# Tuning a minibinder against the strand edge of RaiA

The target is the ribosome-associated translation inhibitor RaiA from Pseudomonadota: MKLPLQVSFHGIDRSEALENLIAKEVEGLHKFDADLISCRVAIESEGRHQNQGRECSVRVALNAPGHEFIMNTKNEDAHAAVRAAFDSLARQVKDNAAKRRGN

The starting design is a 91-residue minibinder: DNHITADWIYFDDDGKPELLVEAEIDRKARRINLTAQRYDEDEDGDYYEGEVLAKKDVDISGFKSNDTEDLLDLAEEYAEELYEAVEDKLQ

This is the structural model for those sequences.
Amino acid sequence: MKLPLQVSFHGIDRSEALENLIAKEVEGLHKFDADLISCRVAIESEGRHQNQGRECSVRVALNAPGHEFIMNTKNEDAHAAVRAAFDSLARQVKDNAAKRRGN
Amino acid sequence: DNHITADWIYFDDDGKPELLVEAEIDRKARRINLTAQRYDEDEDGDYYEGEVLAKKDVDISGFKSNDTEDLLDLAEEYAEELYEAVEDKLQ
Repeated sequence: MKLPLQVSFHGIDRSEALENLIAKEVEGLHKFDADLISCRVAIESEGRHQNQGRECSVRVALNAPGHEFIMNTKNEDAHAAVRAAFDSLARQVKDNAAKRRGN
Repeated sequence: DNHITADWIYFDDDGKPELLVEAEIDRKARRINLTAQRYDEDEDGDYYEGEVLAKKDVDISGFKSNDTEDLLDLAEEYAEELYEAVEDKLQ
């Protein structure tokens, strides 16, 4: 069964390429931990709301039994921000799953 | 949920990850424990967490909200403080 995934864009146009990258990363996480509950990804342009630079802000919220993982990245390159967030999240998911098994 | 792990990844001028600040937020204990780790690159070009450059343990018993967004905003303030404190060590 697929992990529920919501992707939202704020202050930046929707990107099919980013949605596909995120879906691939979430599928990979679900292969490591079938007990994951849901994932939400918010992508926002920081410069339009606060007159800051043209950075892209990415937040990933991943819910697991008894634990919530929140990843925050900011990068001018949205793909780099997404990739870095999910790389770190994958390690955390693996560590948390090991703790639940008593490893 | 009593436990939130919240991470902030900071990038260098070349767009490469340079620092991970991780906050463990314990709603029940009313504490935020933060760790700042330098990113290193292995021989395959993959990034991983290296040396711990700083740690901070914050008692938030005086913080009135238990809302996730409010806790994340508070933790982010401490994360930015840690990044500023170790920025010179990342060069």

The site combines a target strand, running from His67 to Asn75, with a helix carrying Ala84, Ser88, Leu89, Arg91 and Gln92. The binder's first strand pairs with the backbone of target Glu68, Ile70 and Asn72, while binder glutamates form salt bridges with target Arg59 and Arg91. All structures and binding effects here are computed, and none is measured in a lab.

Each step mutates the template, meaning the best design so far, and is compared with it.

## Step 1: H3P + A6V

The pair is predicted to be tolerated, with no clear gain, so the template stays. In the binder's first strand, Pro3 keeps the histidine's contact with target His67 and its backbone hydrogen bond to target Glu68. Val6 rests against target Ile70, which alanine only grazes, but the extra packing brings no evident benefit.

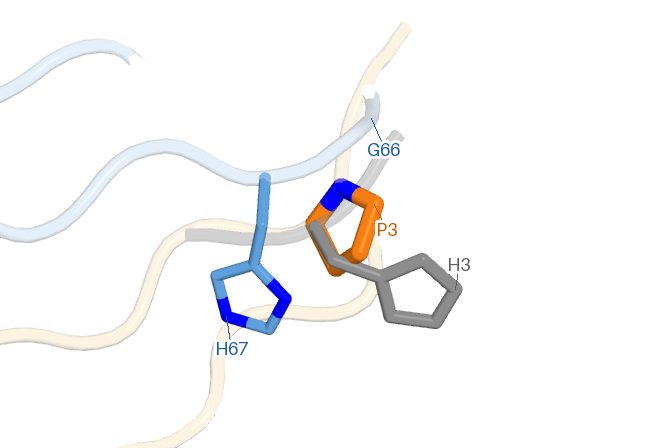
H3P beside target Gly66 and His67, with the old side chain in gray, the new one in orange and target residues in blue. The close-ups each come from a single predicted structure, whose polar contacts are dashed; only those that persist from model to model count as bonds in the text.

## Step 2: T5F + E49Y

This variant is predicted to bind more weakly. Binder Phe5 keeps the strand pairing but lacks threonine's hydrogen bond to target His67. On the binder's fourth strand, Tyr49 trades the salt bridge with target Arg91 for a hydrogen bond to target Ser88, which binder Asp7 lets go. Either mutation could be responsible.

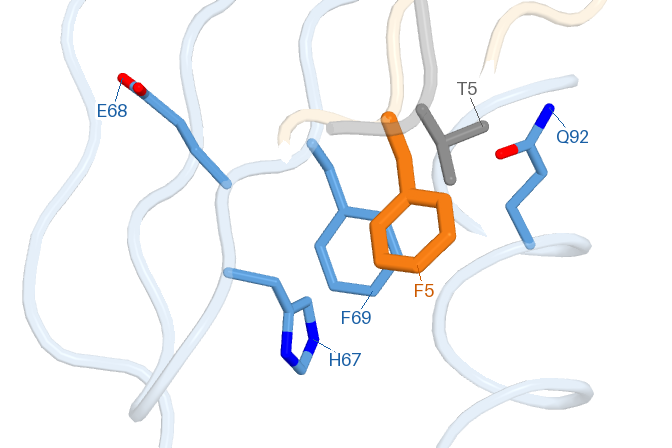
T5F with target His67, Glu68, Phe69 and Gln92.

## Step 3: D1S + L72E

Predicted affinity is higher, and both mutations enter the template. At the binder's N-terminus, Asp1 hardly reaches the target, whereas Ser1 hydrogen-bonds to the backbone of target Gly66 and His67. In the binder's helix, Glu72 retains leucine's contact with target Ile70 and adds a salt bridge to target Arg59 and a hydrogen bond to target Asn72. Glutamate plausibly suits this hydrophobic spot with polar neighbours, though the two contributions cannot be separated.

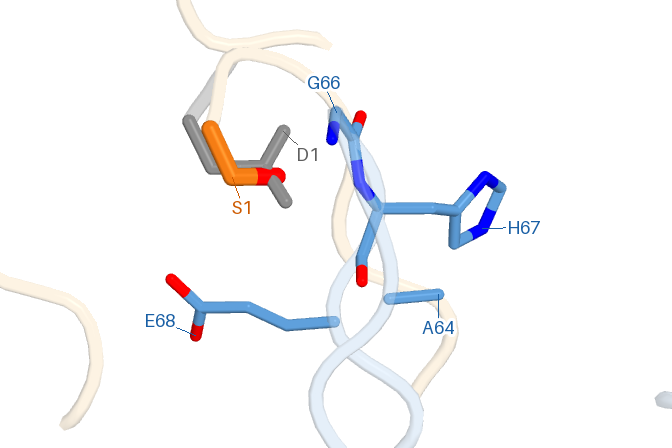
D1S with target Ala64, Gly66, His67 and Glu68.

## Step 4: I9V + E72Y

The predicted effect is strongly negative. Ile9, on the binder's pairing strand, lies against target Met71, Thr73 and Ala84. The shorter valine keeps the backbone bond, but of those three it reaches only Thr73. Binder Tyr72 still hydrogen-bonds to target Asn72 but cannot form a salt bridge with target Arg59, which pairs with binder Glu69 instead.

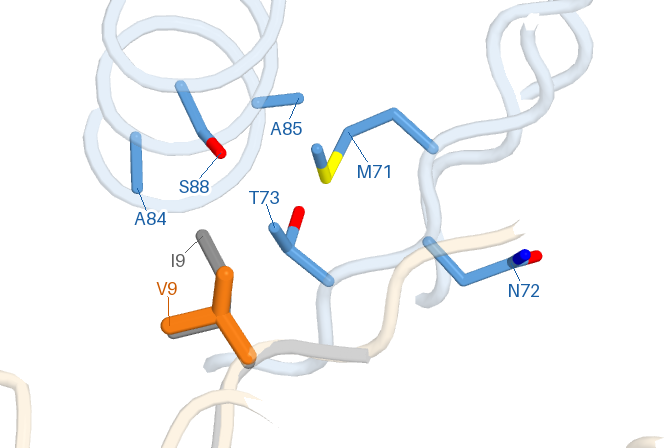
I9V among target Met71, Asn72, Thr73 and Ala84.

## Step 5: Y39S + E72Y

Predicted affinity is lower. Ser39 removes a marginal contact between the binder's third strand and target Ser88. Binder Tyr72 leans on target Arg59 and Ile70 with neither of glutamate's polar bonds, and binder Asp46 ends up near the like-charged target Asp87. Two losses sharing E72Y suggest that the carboxylate matters, although neither tests it alone.

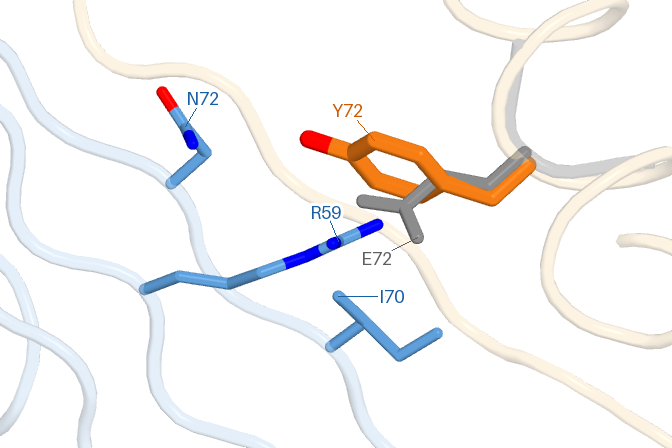
E72Y with target Arg59, Ile70 and Asn72.

## Step 6: I4D + E49I

Together these are predicted to be severely damaging. In the template, binder Ile4 sits against target Glu68 and Ile70, and binder Glu49 pairs with target Arg91. The variant cannot be placed reliably on the target, so its contacts are unknown. Putting an acid beside target Glu68 while deleting a salt bridge is a plausible cause.

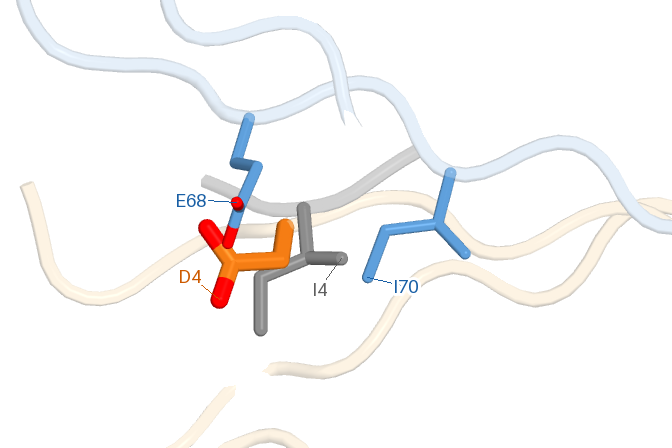
I4D with target Glu68 and Ile70.

## Step 7: D7W

The mutant is predicted to bind more tightly and becomes the template. Binder Asp7 touches target Met71 and hydrogen-bonds to target Gln92. Tryptophan preserves the backbone pairing with target Ile70 and Asn72 while spreading across target Phe69, Met71, Leu89 and Gln92. Binder Glu49 also picks up a hydrogen bond to that glutamine. The gain probably comes from the large ring covering a mostly hydrophobic patch between the target's strand and helix.

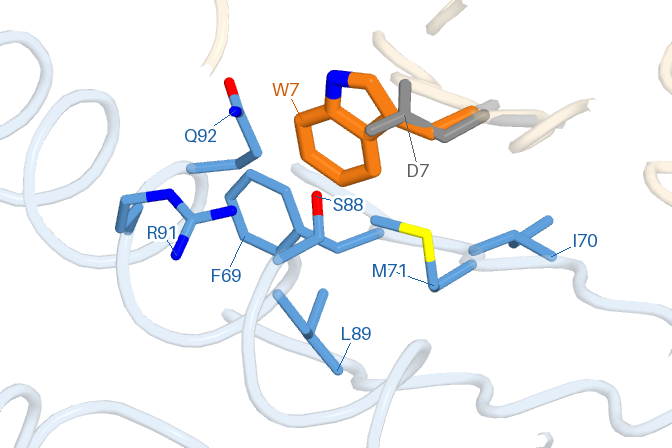
D7W with target Phe69, Met71, Leu89 and Gln92.

## Step 8: I4L

Predicted affinity is essentially unchanged, and the template keeps Ile4. Both isomers contact target Glu68 and Ile70, so the branching of this side chain seems to matter little.

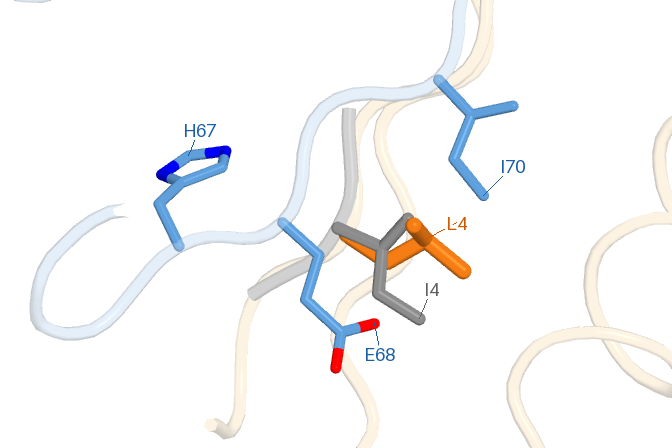
I4L beside target His67, Glu68 and Ile70.

## Step 9: S1D + W7M

The predicted effect is negative. Binder Asp1 loses serine's contacts with target Gly66 and His67, and the whole binder docks differently: its Met7 pairs with the backbone of target Val7 and touches target Phe9, Arg14 and Glu19. Tryptophan may help hold the original arrangement, but the N-terminal mutation could also contribute.

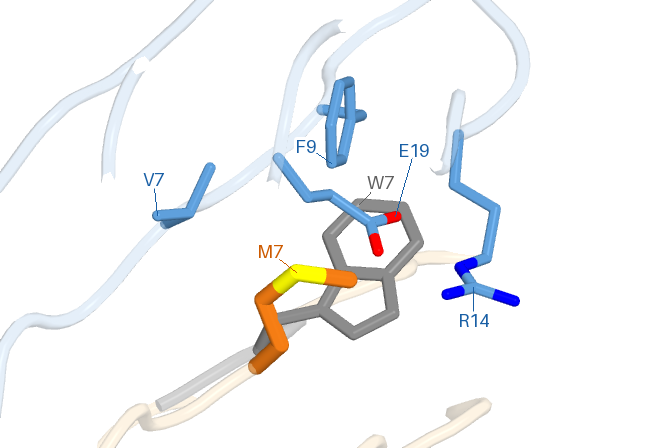
W7M near target Val7, Phe9, Arg14 and Glu19, with the old binder laid onto the new pose.

## Step 10: I4L + F11M

This combination is predicted to be advantageous, and both mutations are carried forward. Binder Leu4 again matches isoleucine's contacts. Further along that strand, Phe11 rests on target Ala84, whereas Met11 only brushes it and target Thr73, Lys74 and Asn75. Binder Gly15, in a loop, gains a backbone hydrogen bond to target Asn75.

Since I4L alone is neutral on the same template, F11M is the likely source of the gain, alone or together with Leu4. Methionine's own light contacts do not explain it, but a more flexible side chain may let the loop settle.

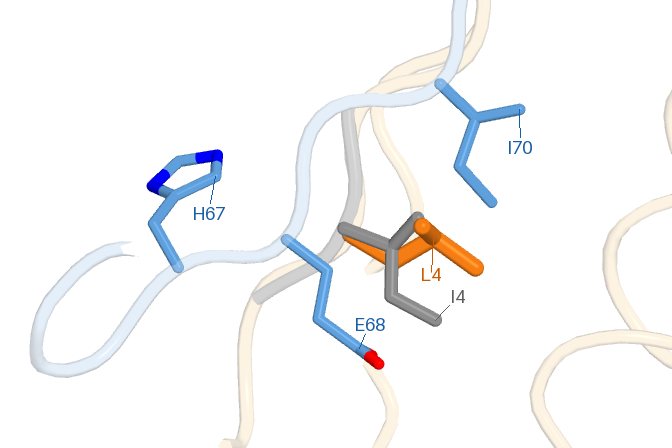
I4L with target His67, Glu68 and Ile70.

## Step 11: I9P + E49D

This variant is predicted to bind far more weakly. Binder Pro9 has no amide hydrogen, loses the backbone bond to target Asn72 and touches only target Met71. Binder Asp49 keeps the salt bridge with target Arg91, but the shorter acid gives up hydrogen bonds to target Ser88 and Gln92 and sits near target Asp95, where repulsion is likely.

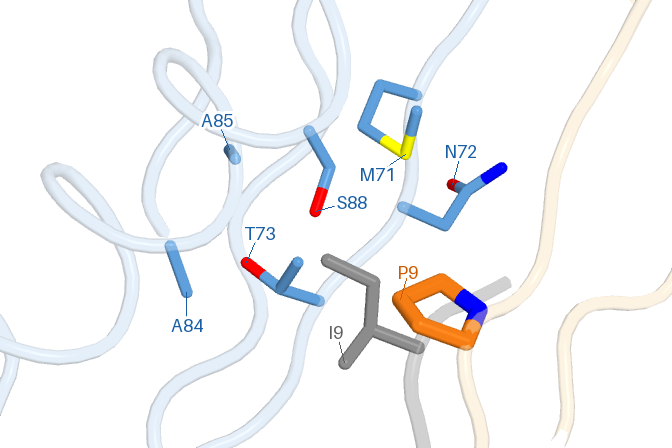
I9P with target Met71, Asn72, Thr73 and Ala84.

## Step 12: I9P

Alone, the proline is predicted to be damaging. It touches target Asn72 and Thr73, but isoleucine's backbone bond and its contacts with target Met71 and Ala84 are gone. Hydrogen bonds from binder Gly15 to target Asn75, and from binder Tyr39 and Glu49 to target Ser88, also disappear. The loss is smaller than in step 11, suggesting that E49D adds harm there.

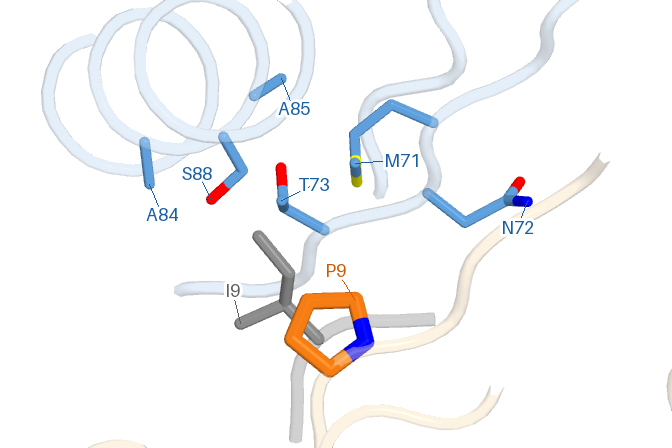
I9P among target Met71, Asn72, Thr73, Ala84 and Ser88.

## Step 13: E49Y + E69Y

Predicted affinity drops. Binder Tyr49 hydrogen-bonds to target Gln92 and Asp95 but forfeits the salt bridge with target Arg91, as in step 2. In the binder's helix, Tyr69 lies against target Arg59 and Ile70, where glutamate only skims the arginine. That added contact apparently cannot offset the losses, which include binder Ile9 parting from target Ala84.

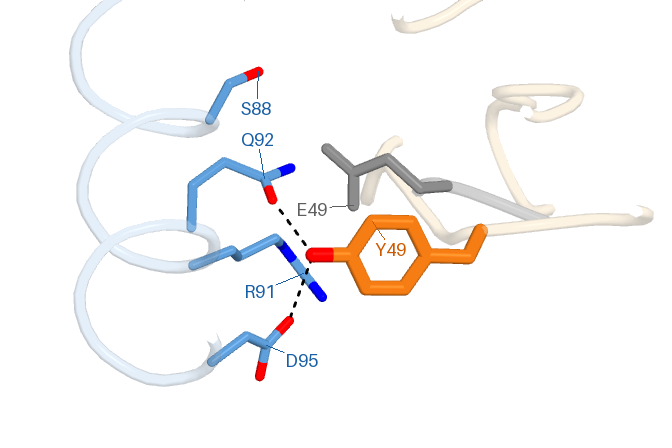
E49Y with target Ser88, Arg91, Gln92 and Asp95.

## Step 14: Y48R

Much weaker binding is predicted. On the binder's fourth strand, both tyrosine and arginine make only glancing contact with target Arg91, and neighbouring binder Glu49 loses its hydrogen bond to target Ser88. The contacts do not explain so large an effect. Repulsion between the arginines or a disturbed binder sheet is possible.

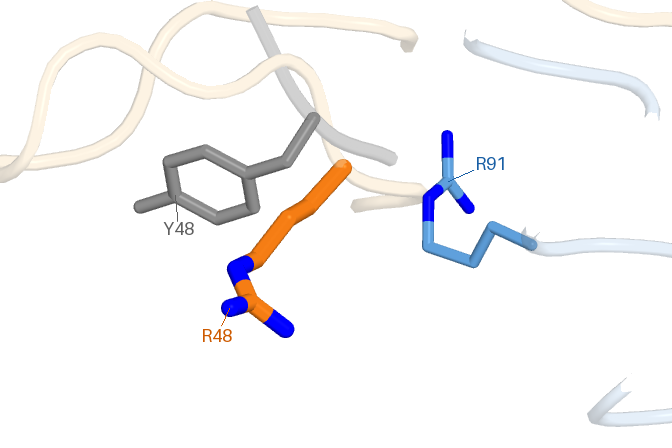
Y48R beside target Arg91.

## Step 15: S1M + I9R

The pair has a negative predicted effect. Binder Met1 touches target His67 and Glu68 but lacks serine's hydrogen bond to target Gly66. Binder Arg9 keeps the strand pairing and hydrogen-bonds to target Thr73, yet leaves target Ala84. The same bonds to target Asn75 and Ser88 vanish as in step 12, hinting that isoleucine helps seat the surrounding interface.

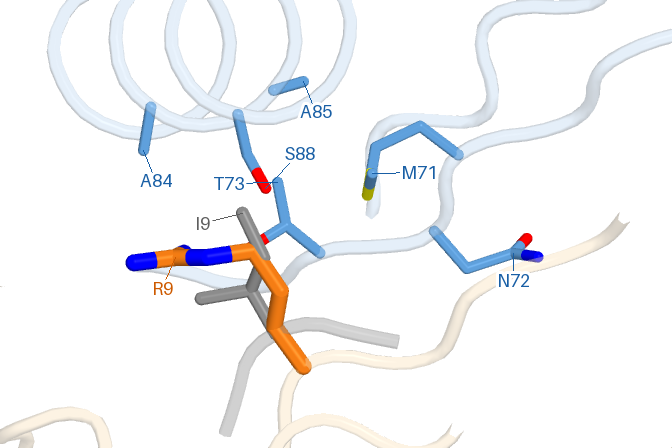
I9R with target Met71, Thr73, Ala84 and Ser88.

## Step 16: E69S

The mutation is predicted to be tolerated, without improving on the template. Binder Glu69 scarcely reaches target Arg59, and serine makes no lasting contact. With binder Glu72 already pairing with that arginine, the second acid appears dispensable.

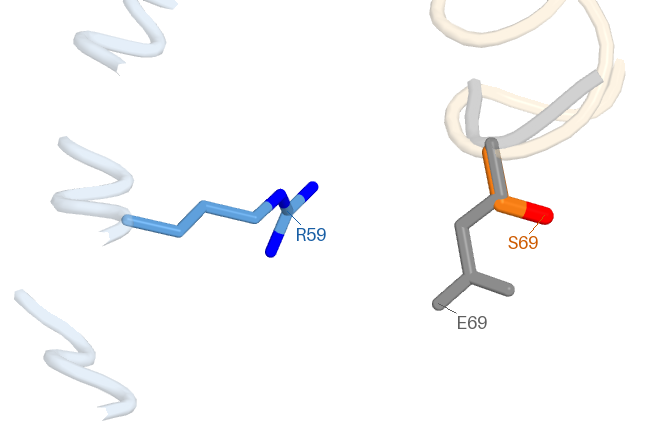
E69S near target Arg59.

## What RaiA wants from a binder

The best design carries D1S + I4L + D7W + F11M + L72E. It is predicted to bind much more tightly than the start, with a confidently modelled interface.

Its sequence is: SNHLTAWWIYMDDDGKPELLVEAEIDRKARRINLTAQRYDEDEDGDYYEGEVLAKKDVDISGFKSNDTEDLEDLAEEYAEELYEAVEDKLQ

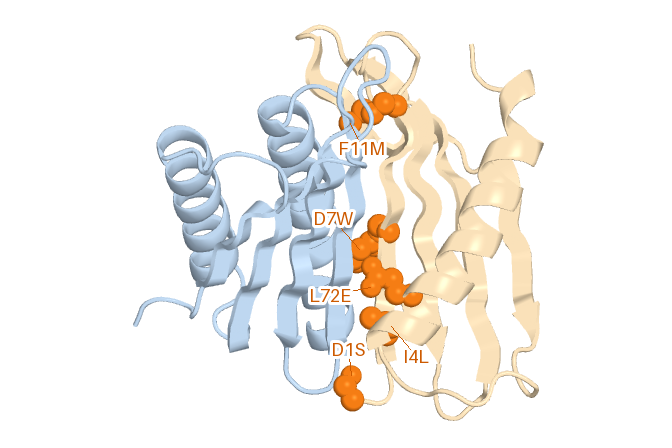
The final complex, with the target in pale blue, the binder in pale orange and side chains that differ from the start as orange spheres.

The predictions favor a binder strand whose residues 3, 5, 7 and 9 pair with the backbone of target Glu68, Ile70 and Asn72. Along it, they favor tryptophan at 7 to span the target's strand and helix, isoleucine at 9 to reach target Met71 and Ala84, and leucine or isoleucine at 4. Small hydrogen-bonding residues at 1 and 5 and methionine at 11 also look useful, though that evidence comes from paired mutations.

Around this core, the predictions favor binder glutamates at 49 and 72, each combining a salt bridge to a target arginine with hydrogen bonding nearby. They disfavor proline at binder position 9 and arginine at 48. Less certainly, they argue against valine or arginine at 9, an acid at 4, and replacing either of those two glutamates.